Scientist: How does a binder hold a surface that offers so many kinds of chemistry at once? This site has greasy strands, an aromatic loop, and charges of both signs close by. A purely oily patch would leave the charges unanswered, and a purely polar one would waste the leucines. The target is an acetyltransferase from Halobacteriovorax marinus, and the binder is a nanobody.

Target sequence: MIIKGQKLSEVDHKTLENLKALDRAQFPFPWSEKSWEQAQLVDEYIVFYNVDVTCFCLFLMSPLEKLAHLLKITVSQSDRGKGLGKELLRSAFVQFRVQGFERSILEVETLNAPAIALYERCGFKKIHLHKKFYSNGADAHIMEIYL
Starting nanobody: EVQLLESGGGLVQAGDSLRLSCAASGRTSRILQTGWFRQAPGKEREFVAAINLIGDNTYYADSVKGRFTISRDNAKNTVYLQMNSLKPEDTAIYYCAAARFPYYNPEAFRENVDYWGQGTQVTVSS

Predicted starting complex, target first:
Amino acid sequence: MIIKGQKLSEVDHKTLENLKALDRAQFPFPWSEKSWEQAQLVDEYIVFYNVDVTCFCLFLMSPLEKLAHLLKITVSQSDRGKGLGKELLRSAFVQFRVQGFERSILEVETLNAPAIALYERCGFKKIHLHKKFYSNGADAHIMEIYL
Amino acid sequence: EVQLLESGGGLVQAGDSLRLSCAASGRTSRILQTGWFRQAPGKEREFVAAINLIGDNTYYADSVKGRFTISRDNAKNTVYLQMNSLKPEDTAIYYCAAARFPYYNPEAFRENVDYWGQGTQVTVSS
């Protein structure tokens, strides 16, 4: 599978519409049109996706801290169970290491066992528990990997 | 270093509107949560409103809900607080606050503010 990685601000219109469509299809609370537009104004957003846009992950990069913050990862329902989430993250980390980034972090709801399992298989480790992190009062693990 | 600079405070009459601005400068790419707190004379600093970096999550203190609106313009690195139907009890110094993680409730945000602004005075006369 070929994974492409690029600044969100540089993604062509057709690819962007496909990313938005996948976001809407996979999440109960997808980003709004305004949220996507705002993210395109920030050069630190990097997105990785396959050619057919059946999976993607989105990072916010902090060059001064050499840090990649994973914000979103999704795989279409029809493509789940094929290791695409792990493949997205591995492709991203290869690029980030070449670019001199040193670590990646994420937040995940403590009850999201499938996502936590994916992140652990990719080498992320739990480093902190933020109580009442989400608006509904749910807790989050902060997970980290050194690249 | 991150610097937060508030502006837009002043003296207004009850029922008036006012818009505060918080301009961020420095290493702003790591700011994932921005919001407003306020402090009336002799009282503790209290939460007012918060918005995440993308702007898709906002939340408010009960005392201002329906009257205040938080928004942002990432091209200007600026967060706004639109304050409508102002009351004398809204009189306070308003502080911009920022954090390096996206906190989605007031308790978590209050406890984990990384950067504070200098404050701007809002005075609402009857």
């Amino acid at each position: 599978m070929i994974i492409k990685g690029q600044k969100l601000s540089e993604v062509d219109h057709k690819t962007l519409e496909n990313l938005k469509a996948l976001d809407r299809a996979q999440f109960p609370f997808p980003w709004s049109e305004k949220s996507w537009e705002q993210a395109q104004l920030v050069d630190e957003y990097i997105v990785f996706y396959n050619v057919d846009v059946t999976c993607f992950c989105l990072f916010l990069m902090s060059p001064l801290e050499k840090l990649a913050h994973l914000l979103k990862i999704t795989v279409s329902q029809s493509d789940r169970g094929k290791g695409l989430g792990k493949e997205l993250l591995r492709s991203a980390f290869v690029q980030f290491r070449v670019q001199g980034f040193e670590r990646s972090i994420l937040e995940v709801e403590t009850l999201n066992a499938p996502a936590i399992a994916l992140y652990e298989r990719c080498g992320f480790k739990k480093i902190h528990l933020h109580k009442k992190f989400y608006s509904n009062g749910a807790d989050a693990h902060i997970m980290e990997i050194y690249l | 270093e991150v610097q937060l600079l508030e502006s837009g405070g002043g003296l207004v009459q009850a029922g008036d509107s006012l818009r505060l601005s918080c301009a961020a400068s420095g290493r702003t790419s790591r700011i994932l949560q921005t919001g407003w707190f306020r402090q009336a004379p002799g009282k503790e600093r209290e939460f007012v409103a918060a918005i995440n970096l993308i702007g898709d999550n906002t939340y408010y203190a009960d005392s201002v809900k329906g009257r205040f609106t938080i928004s942002r313009d990432n091209a200007k690195n600026t967060v706004y607080l639109q304050m409508n139907s102002l009351k004398p009890e809204d009189t306070a110094i308003y502080y911009c606050a920022a954090a390096r993680f996206p906190y989605y409730n007031p308790e978590a945000f209050r406890e984990n503010v990384d950067y504070w602004g200098q404050g701007t005075q809002v005075t609402v006369s009857s």

Colleague: On the target, L60, L67, L71, I105 and I142 supply the grease, F29, W31 and F133 the aromatic surface, E65 and E107 the negative charge, and K131 and K132 the positive. The structures and binding effects we discuss are all computed estimates, and only experiments could confirm them. The starting design has no modelled pose reliable enough to read contacts from.

Scientist: The first candidate is S29I/I54L/F101L, one swap in each binding loop: CDR1, CDR2 and CDR3. How does it fare?

Colleague: It is predicted to destabilize the complex, so the start remains the working design. Neither version has a dependable pose, so no contact explains the drop, and the three swaps can't be separated.

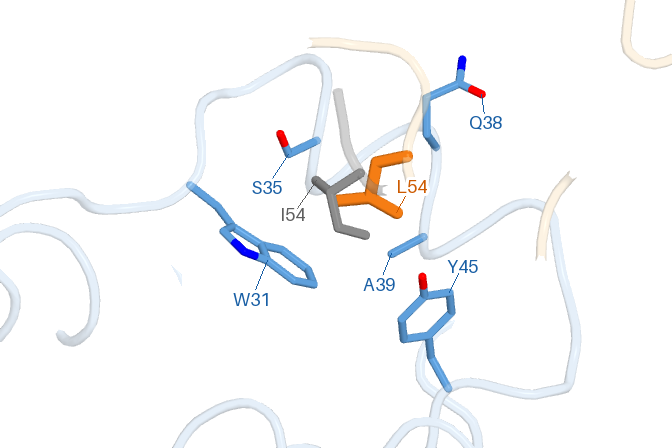
Close-up of I54L, with the old side chain in gray, the new one in orange and the target's W31, S35, Q38, A39 and Y45 in blue. Only one of the repeated predictions is pictured each time, with dashes for its possible hydrogen bonds; the text follows the consensus of the predictions, so the two can differ.

Scientist: What about I54L alone, in CDR2 of the starting design?

Colleague: Alone, it is predicted to stabilize the complex, and it becomes the working design. The binder's L54 now rests against the target's W31, S35, Q38 and A39. Leucine is as oily as isoleucine but differently branched, which may suit this surface better. Since I54L helps here, S29I, F101L or both probably hurt the previous candidate.

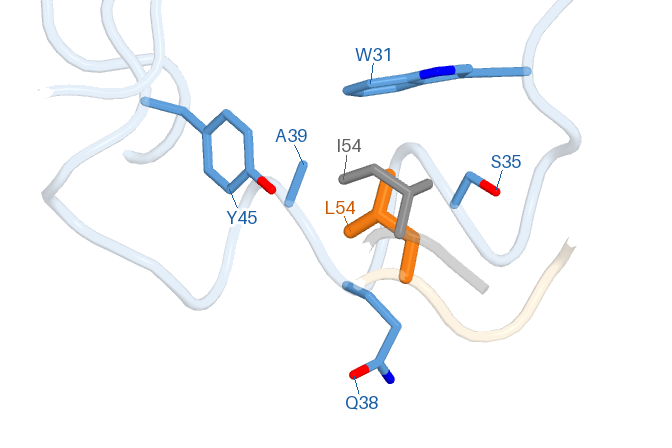
Close-up of I54L beside the target's W31, S35, Q38, A39 and Y45.

Scientist: Next is R30L/Y104M/N112Y, with one swap in CDR1 and two in CDR3.

Colleague: This one ranks lower, and the working design stands. Before the swaps, the binder's R30 forms a salt bridge with the target's E65 and lies along S62 and L67. Y104 covers F133, Y134 and S135, and N112 touches H130. Afterwards no contact can be read with confidence. Leucine can't answer E65's charge, which may contribute, but the blame can't be divided.

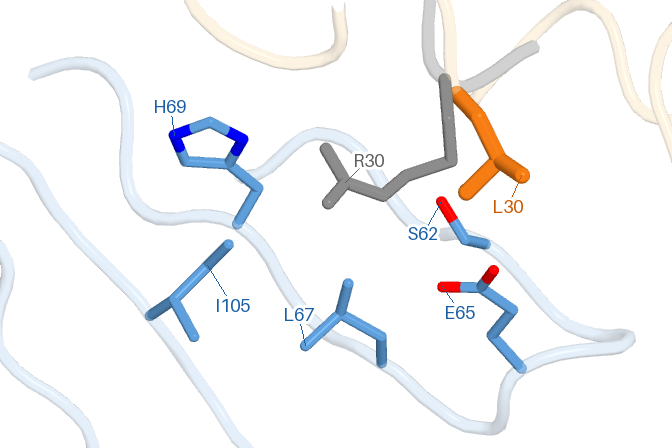
Close-up of R30L beside the target's S62, E65, L67, H69 and I105.

Scientist: And N105R, in CDR3?

Colleague: It is predicted to be harmless, with no real change, so it isn't carried forward. N105 sits against the target's K132. The longer R105 also reaches Y134, S135 and G137, and its side chain hydrogen-bonds to the backbone of S135. Meanwhile the binder's E107 loses its salt bridge with K132. The gain and the loss may roughly cancel.

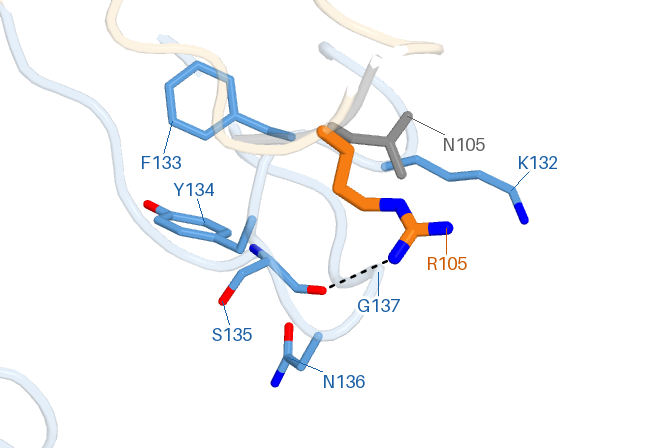
Close-up of N105R beside the target's K132, F133, Y134, S135, N136 and G137.

Scientist: Now L32F, in CDR1, which trades a leucine for a larger aromatic.

Colleague: The swap is predicted to diminish binding, so L32 stays. That leucine only grazes the target's L60 and H69, and F32 has no reliable pose to compare. Phenylalanine's bulk may be hard to fit, but the contacts can't show that.

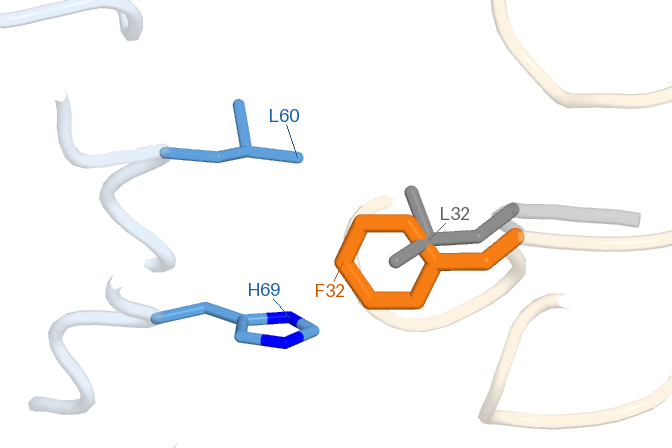
Close-up of L32F beside the target's L60 and H69.

Scientist: A108G is a small change in CDR3. What does removing one methyl group do?

Colleague: It is predicted to boost binding, and G108 joins the working design. Position 108 itself has only light contact with the target's K131 and K132 and gives up a faint touch on F133. Elsewhere, the binder's F101 now meets H130, and E107 lies against K132. Glycine's smaller size may let the loop settle differently, though these contacts only hint at it.

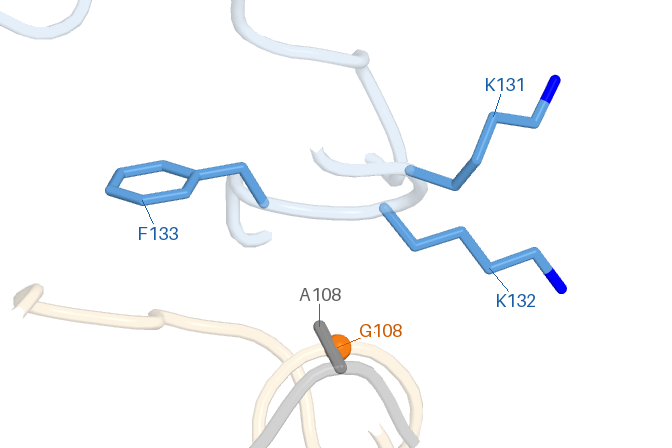
Close-up of A108G beside the target's K131, K132 and F133.

Scientist: Take R30Q, in CDR1. It keeps a polar side chain but drops the charge.

Colleague: It ranks lower, and R30 is kept. The arginine's salt bridge with the target's E65 disappears, as does its contact with S62 and L67, leaving Q30 with a light touch on E65. The binder's L32 gains contact with H69, evidently not enough to compensate. A neutral side chain probably can't replace the charge pairing.

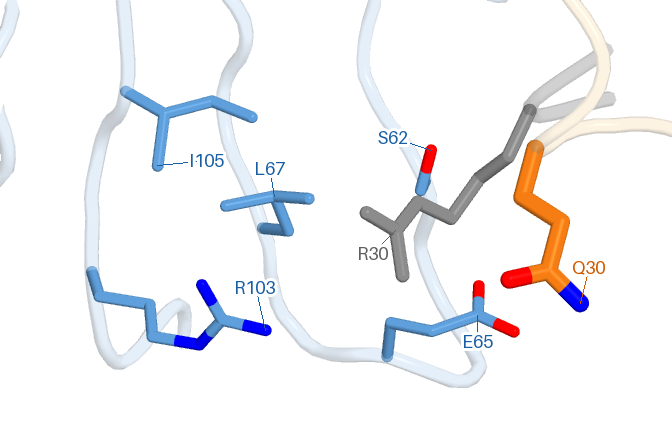
Close-up of R30Q beside the target's S62, E65, L67, R103 and I105.

Scientist: The next candidate combines R30K in CDR1 with Y103V and N112H in CDR3.

Colleague: R30K/Y103V/N112H is predicted to be strongly harmful, and none of it is kept. In the working design, Y103 hydrogen-bonds to the target's H130 and also covers F133, while N112 lightly touches H130. No dependable pose remains after the swaps. Valine has neither tyrosine's ring nor its hydroxyl, a plausible part of the loss, but three changes are tangled together.

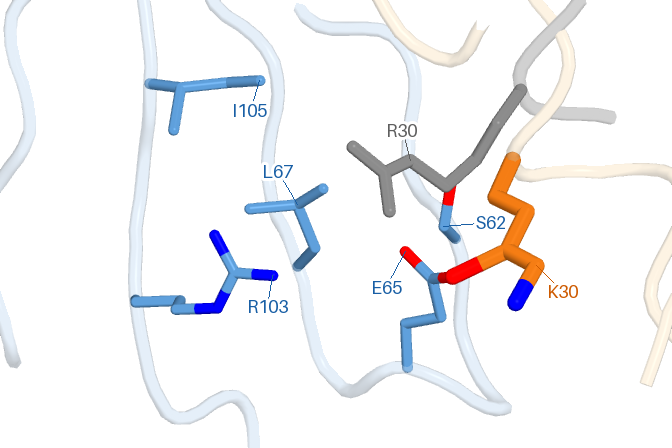
Close-up of R30K beside the target's S62, E65, L67, R103 and I105.

Scientist: Then what does R30K do by itself?

Colleague: By itself it is still predicted to destabilize the complex, though by less than the trio, so R30 remains. K30 keeps the salt bridge with the target's E65 but loses the contact with S62 and L67. The binder's L32 again picks up H69. Positive charge alone seems insufficient, and arginine's larger head group may matter too.

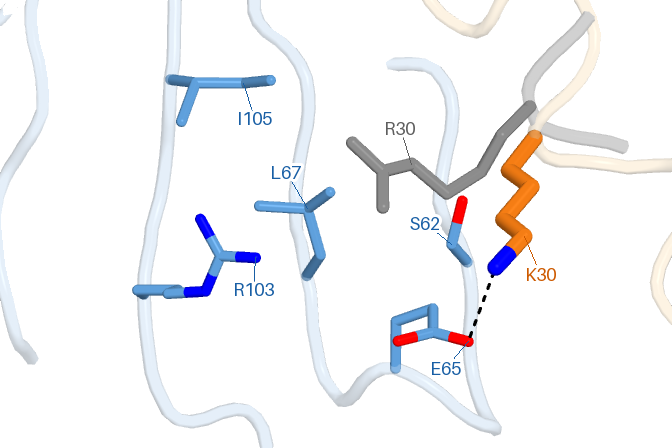
Close-up of R30K beside the target's S62, E65, L67, R103 and I105.

Scientist: L53I, in CDR2, is the same kind of change next door to position 54.

Colleague: The predictions barely separate the two versions, so L53 stays. L53 lightly touches the target's Y45 and L60, while I53 touches only Y45. With so little contact at stake, and two side chains equally oily, a neutral result is unsurprising.

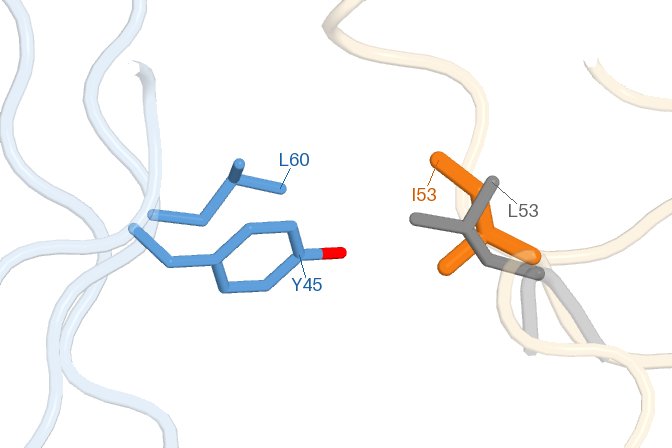
Close-up of L53I beside the target's Y45 and L60.

Scientist: How about N112A, in CDR3, cutting an asparagine back to a methyl group?

Colleague: Binding is predicted to diminish sharply, and N112 is retained. It makes only slight contact with the target's H130, and A112 has no trustworthy pose. Alanine loses the polar group, but such a faint contact doesn't account for so large a drop.

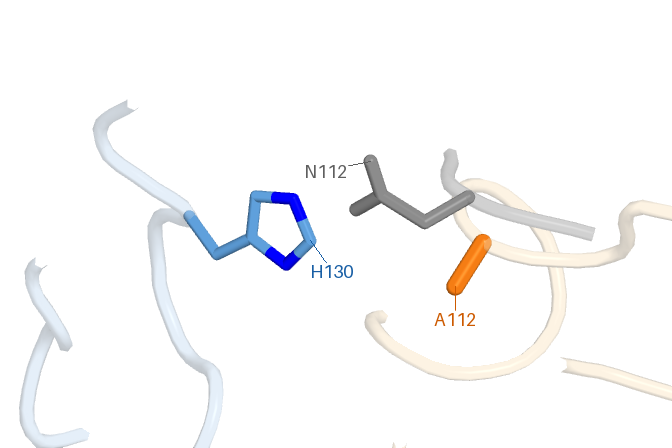
Close-up of N112A beside the target's H130.

Scientist: And R30E, which reverses the charge in CDR1?

Colleague: R30E ranks far lower, leaving the working design as it was. The arginine's salt bridge with the target's E65 and its contact with S62 and L67 give way to no readable pose. The likely reason is repulsion, as glutamate would bring a second negative charge towards E65.

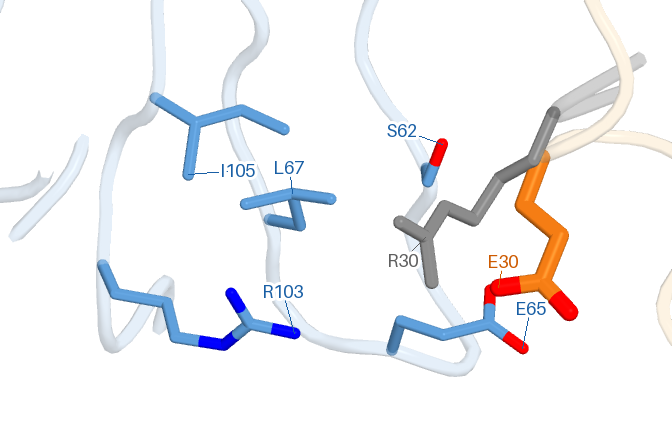
Close-up of R30E beside the target's S62, E65, L67, R103 and I105.

Scientist: Next comes Q33T, at the end of CDR1.

Colleague: Q33T is predicted to be helpful, and T33 enters the working design. Neither side chain has a lasting contact with the target. The only recorded gain is elsewhere, where the binder's P102 meets E107, so the contacts don't really explain the result.

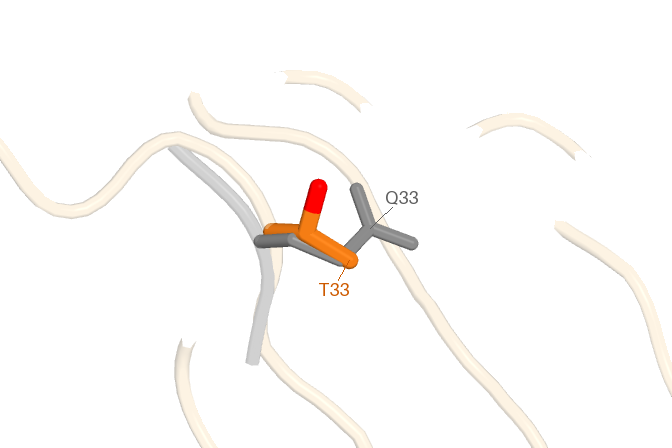
Close-up of Q33T, with no target residue close enough to be drawn.

Scientist: F101Y, in CDR3, adds a hydroxyl to an aromatic ring. What follows?

Colleague: The complex is predicted to be stabilized, so Y101 is carried forward. The ring still covers the target's E107, H130, F133 and I142, though it gives up H69 and I105. In CDR2, the binder's L54 trades contact with S35 for L71, and G55's backbone hydrogen-bonds to S35. Tyrosine's extra polarity may suit a pocket that mixes greasy and polar residues.

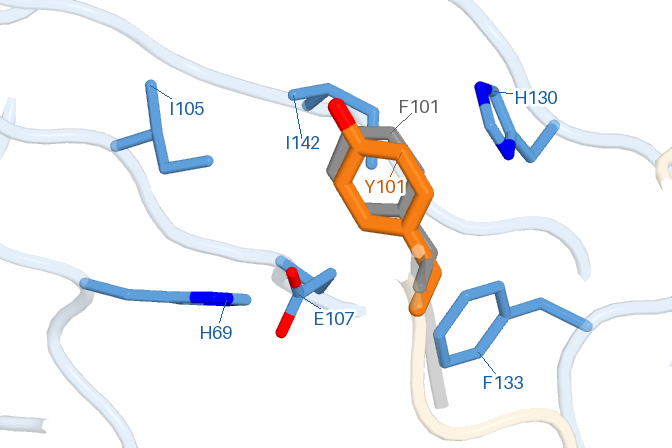
Close-up of F101Y beside the target's H69, I105, E107, H130, F133 and I142.

Scientist: Now G55T/E107D/R110T, with one swap in CDR2 and two in CDR3.

Colleague: As a set, these are predicted to boost binding, and all three join the working design. T55 replaces G55's backbone bond to the target's S35 with contact on F29. D107 keeps the salt bridge with K132, as expected when the negative charge is conserved. T110, like R110, has no steady target contact. The backbones of L53 and L54 gain hydrogen bonds to S35, and L54's also pairs with S32's, while P102 leaves the target's E107. No single swap can claim the credit.

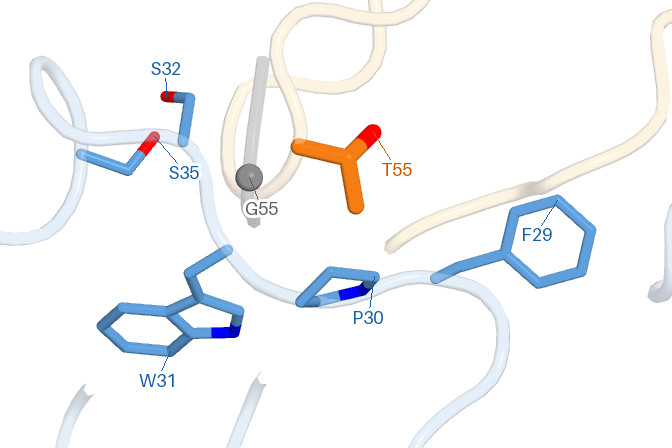
Close-up of G55T beside the target's F29, P30, W31, S32 and S35.

Scientist: What if L54I puts isoleucine back in CDR2?

Colleague: It is predicted to be harmful, so L54 stays. I54 keeps the target's W31 and a backbone bond to S35, but loses L71 and the backbone pairing with S32. Nearby, L53, T55 and D56 each lose a contact, while R72 gains Q38 and Y103 gains H130. Oiliness is unchanged, so side-chain shape is the likelier cause, in line with the earlier I54L result.

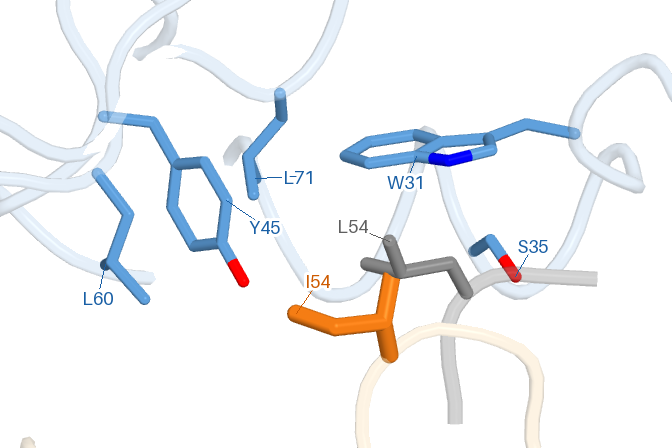
Close-up of L54I beside the target's W31, S35, Y45, L60 and L71.

Scientist: So which design comes out on top overall?

Colleague: The one carrying Q33T, I54L, G55T, F101Y, E107D, A108G and R110T. It ranks far higher than the start, and its modelled interface is confident.

Best design: EVQLLESGGGLVQAGDSLRLSCAASGRTSRILTTGWFRQAPGKEREFVAAINLLTDNTYYADSVKGRFTISRDNAKNTVYLQMNSLKPEDTAIYYCAAARYPYYNPDGFTENVDYWGQGTQVTVSS

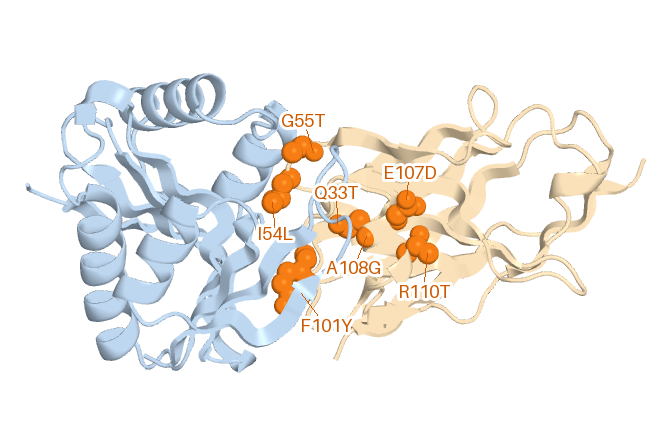
The whole final complex, with the target in pale blue, the binder in pale orange, and the side chains that differ from the start as orange spheres.

Scientist: What does this target want from a binder, then?

Colleague: The predictions favor matching each patch with its own chemistry. In CDR1, keep arginine at 30 to pair with the target's E65 and lie along S62 and L67. Lysine and glutamine are predicted to be worse, and glutamate far worse. Leucine at 32 beats phenylalanine.

In CDR2, position 54 wants leucine against W31 and L71, whereas 53 accepts leucine or isoleucine.

In CDR3, 101 favors a broad aromatic, tyrosine over phenylalanine, among H69, I105, H130, F133 and I142. Keep tyrosines at 103 and 104 near F133, though their replacements are tested only in groups. An acid at 107 answers K132, but whether aspartate beats glutamate is unresolved. Position 105 tolerates asparagine or arginine.

Avoid trimming N112 to alanine, even though its contact with H130 looks minor. Glycine at 108 and threonine at 33 are also favored, for reasons the contacts leave open. The threonines at 55 and 110 come as part of a set, so their separate value is unknown.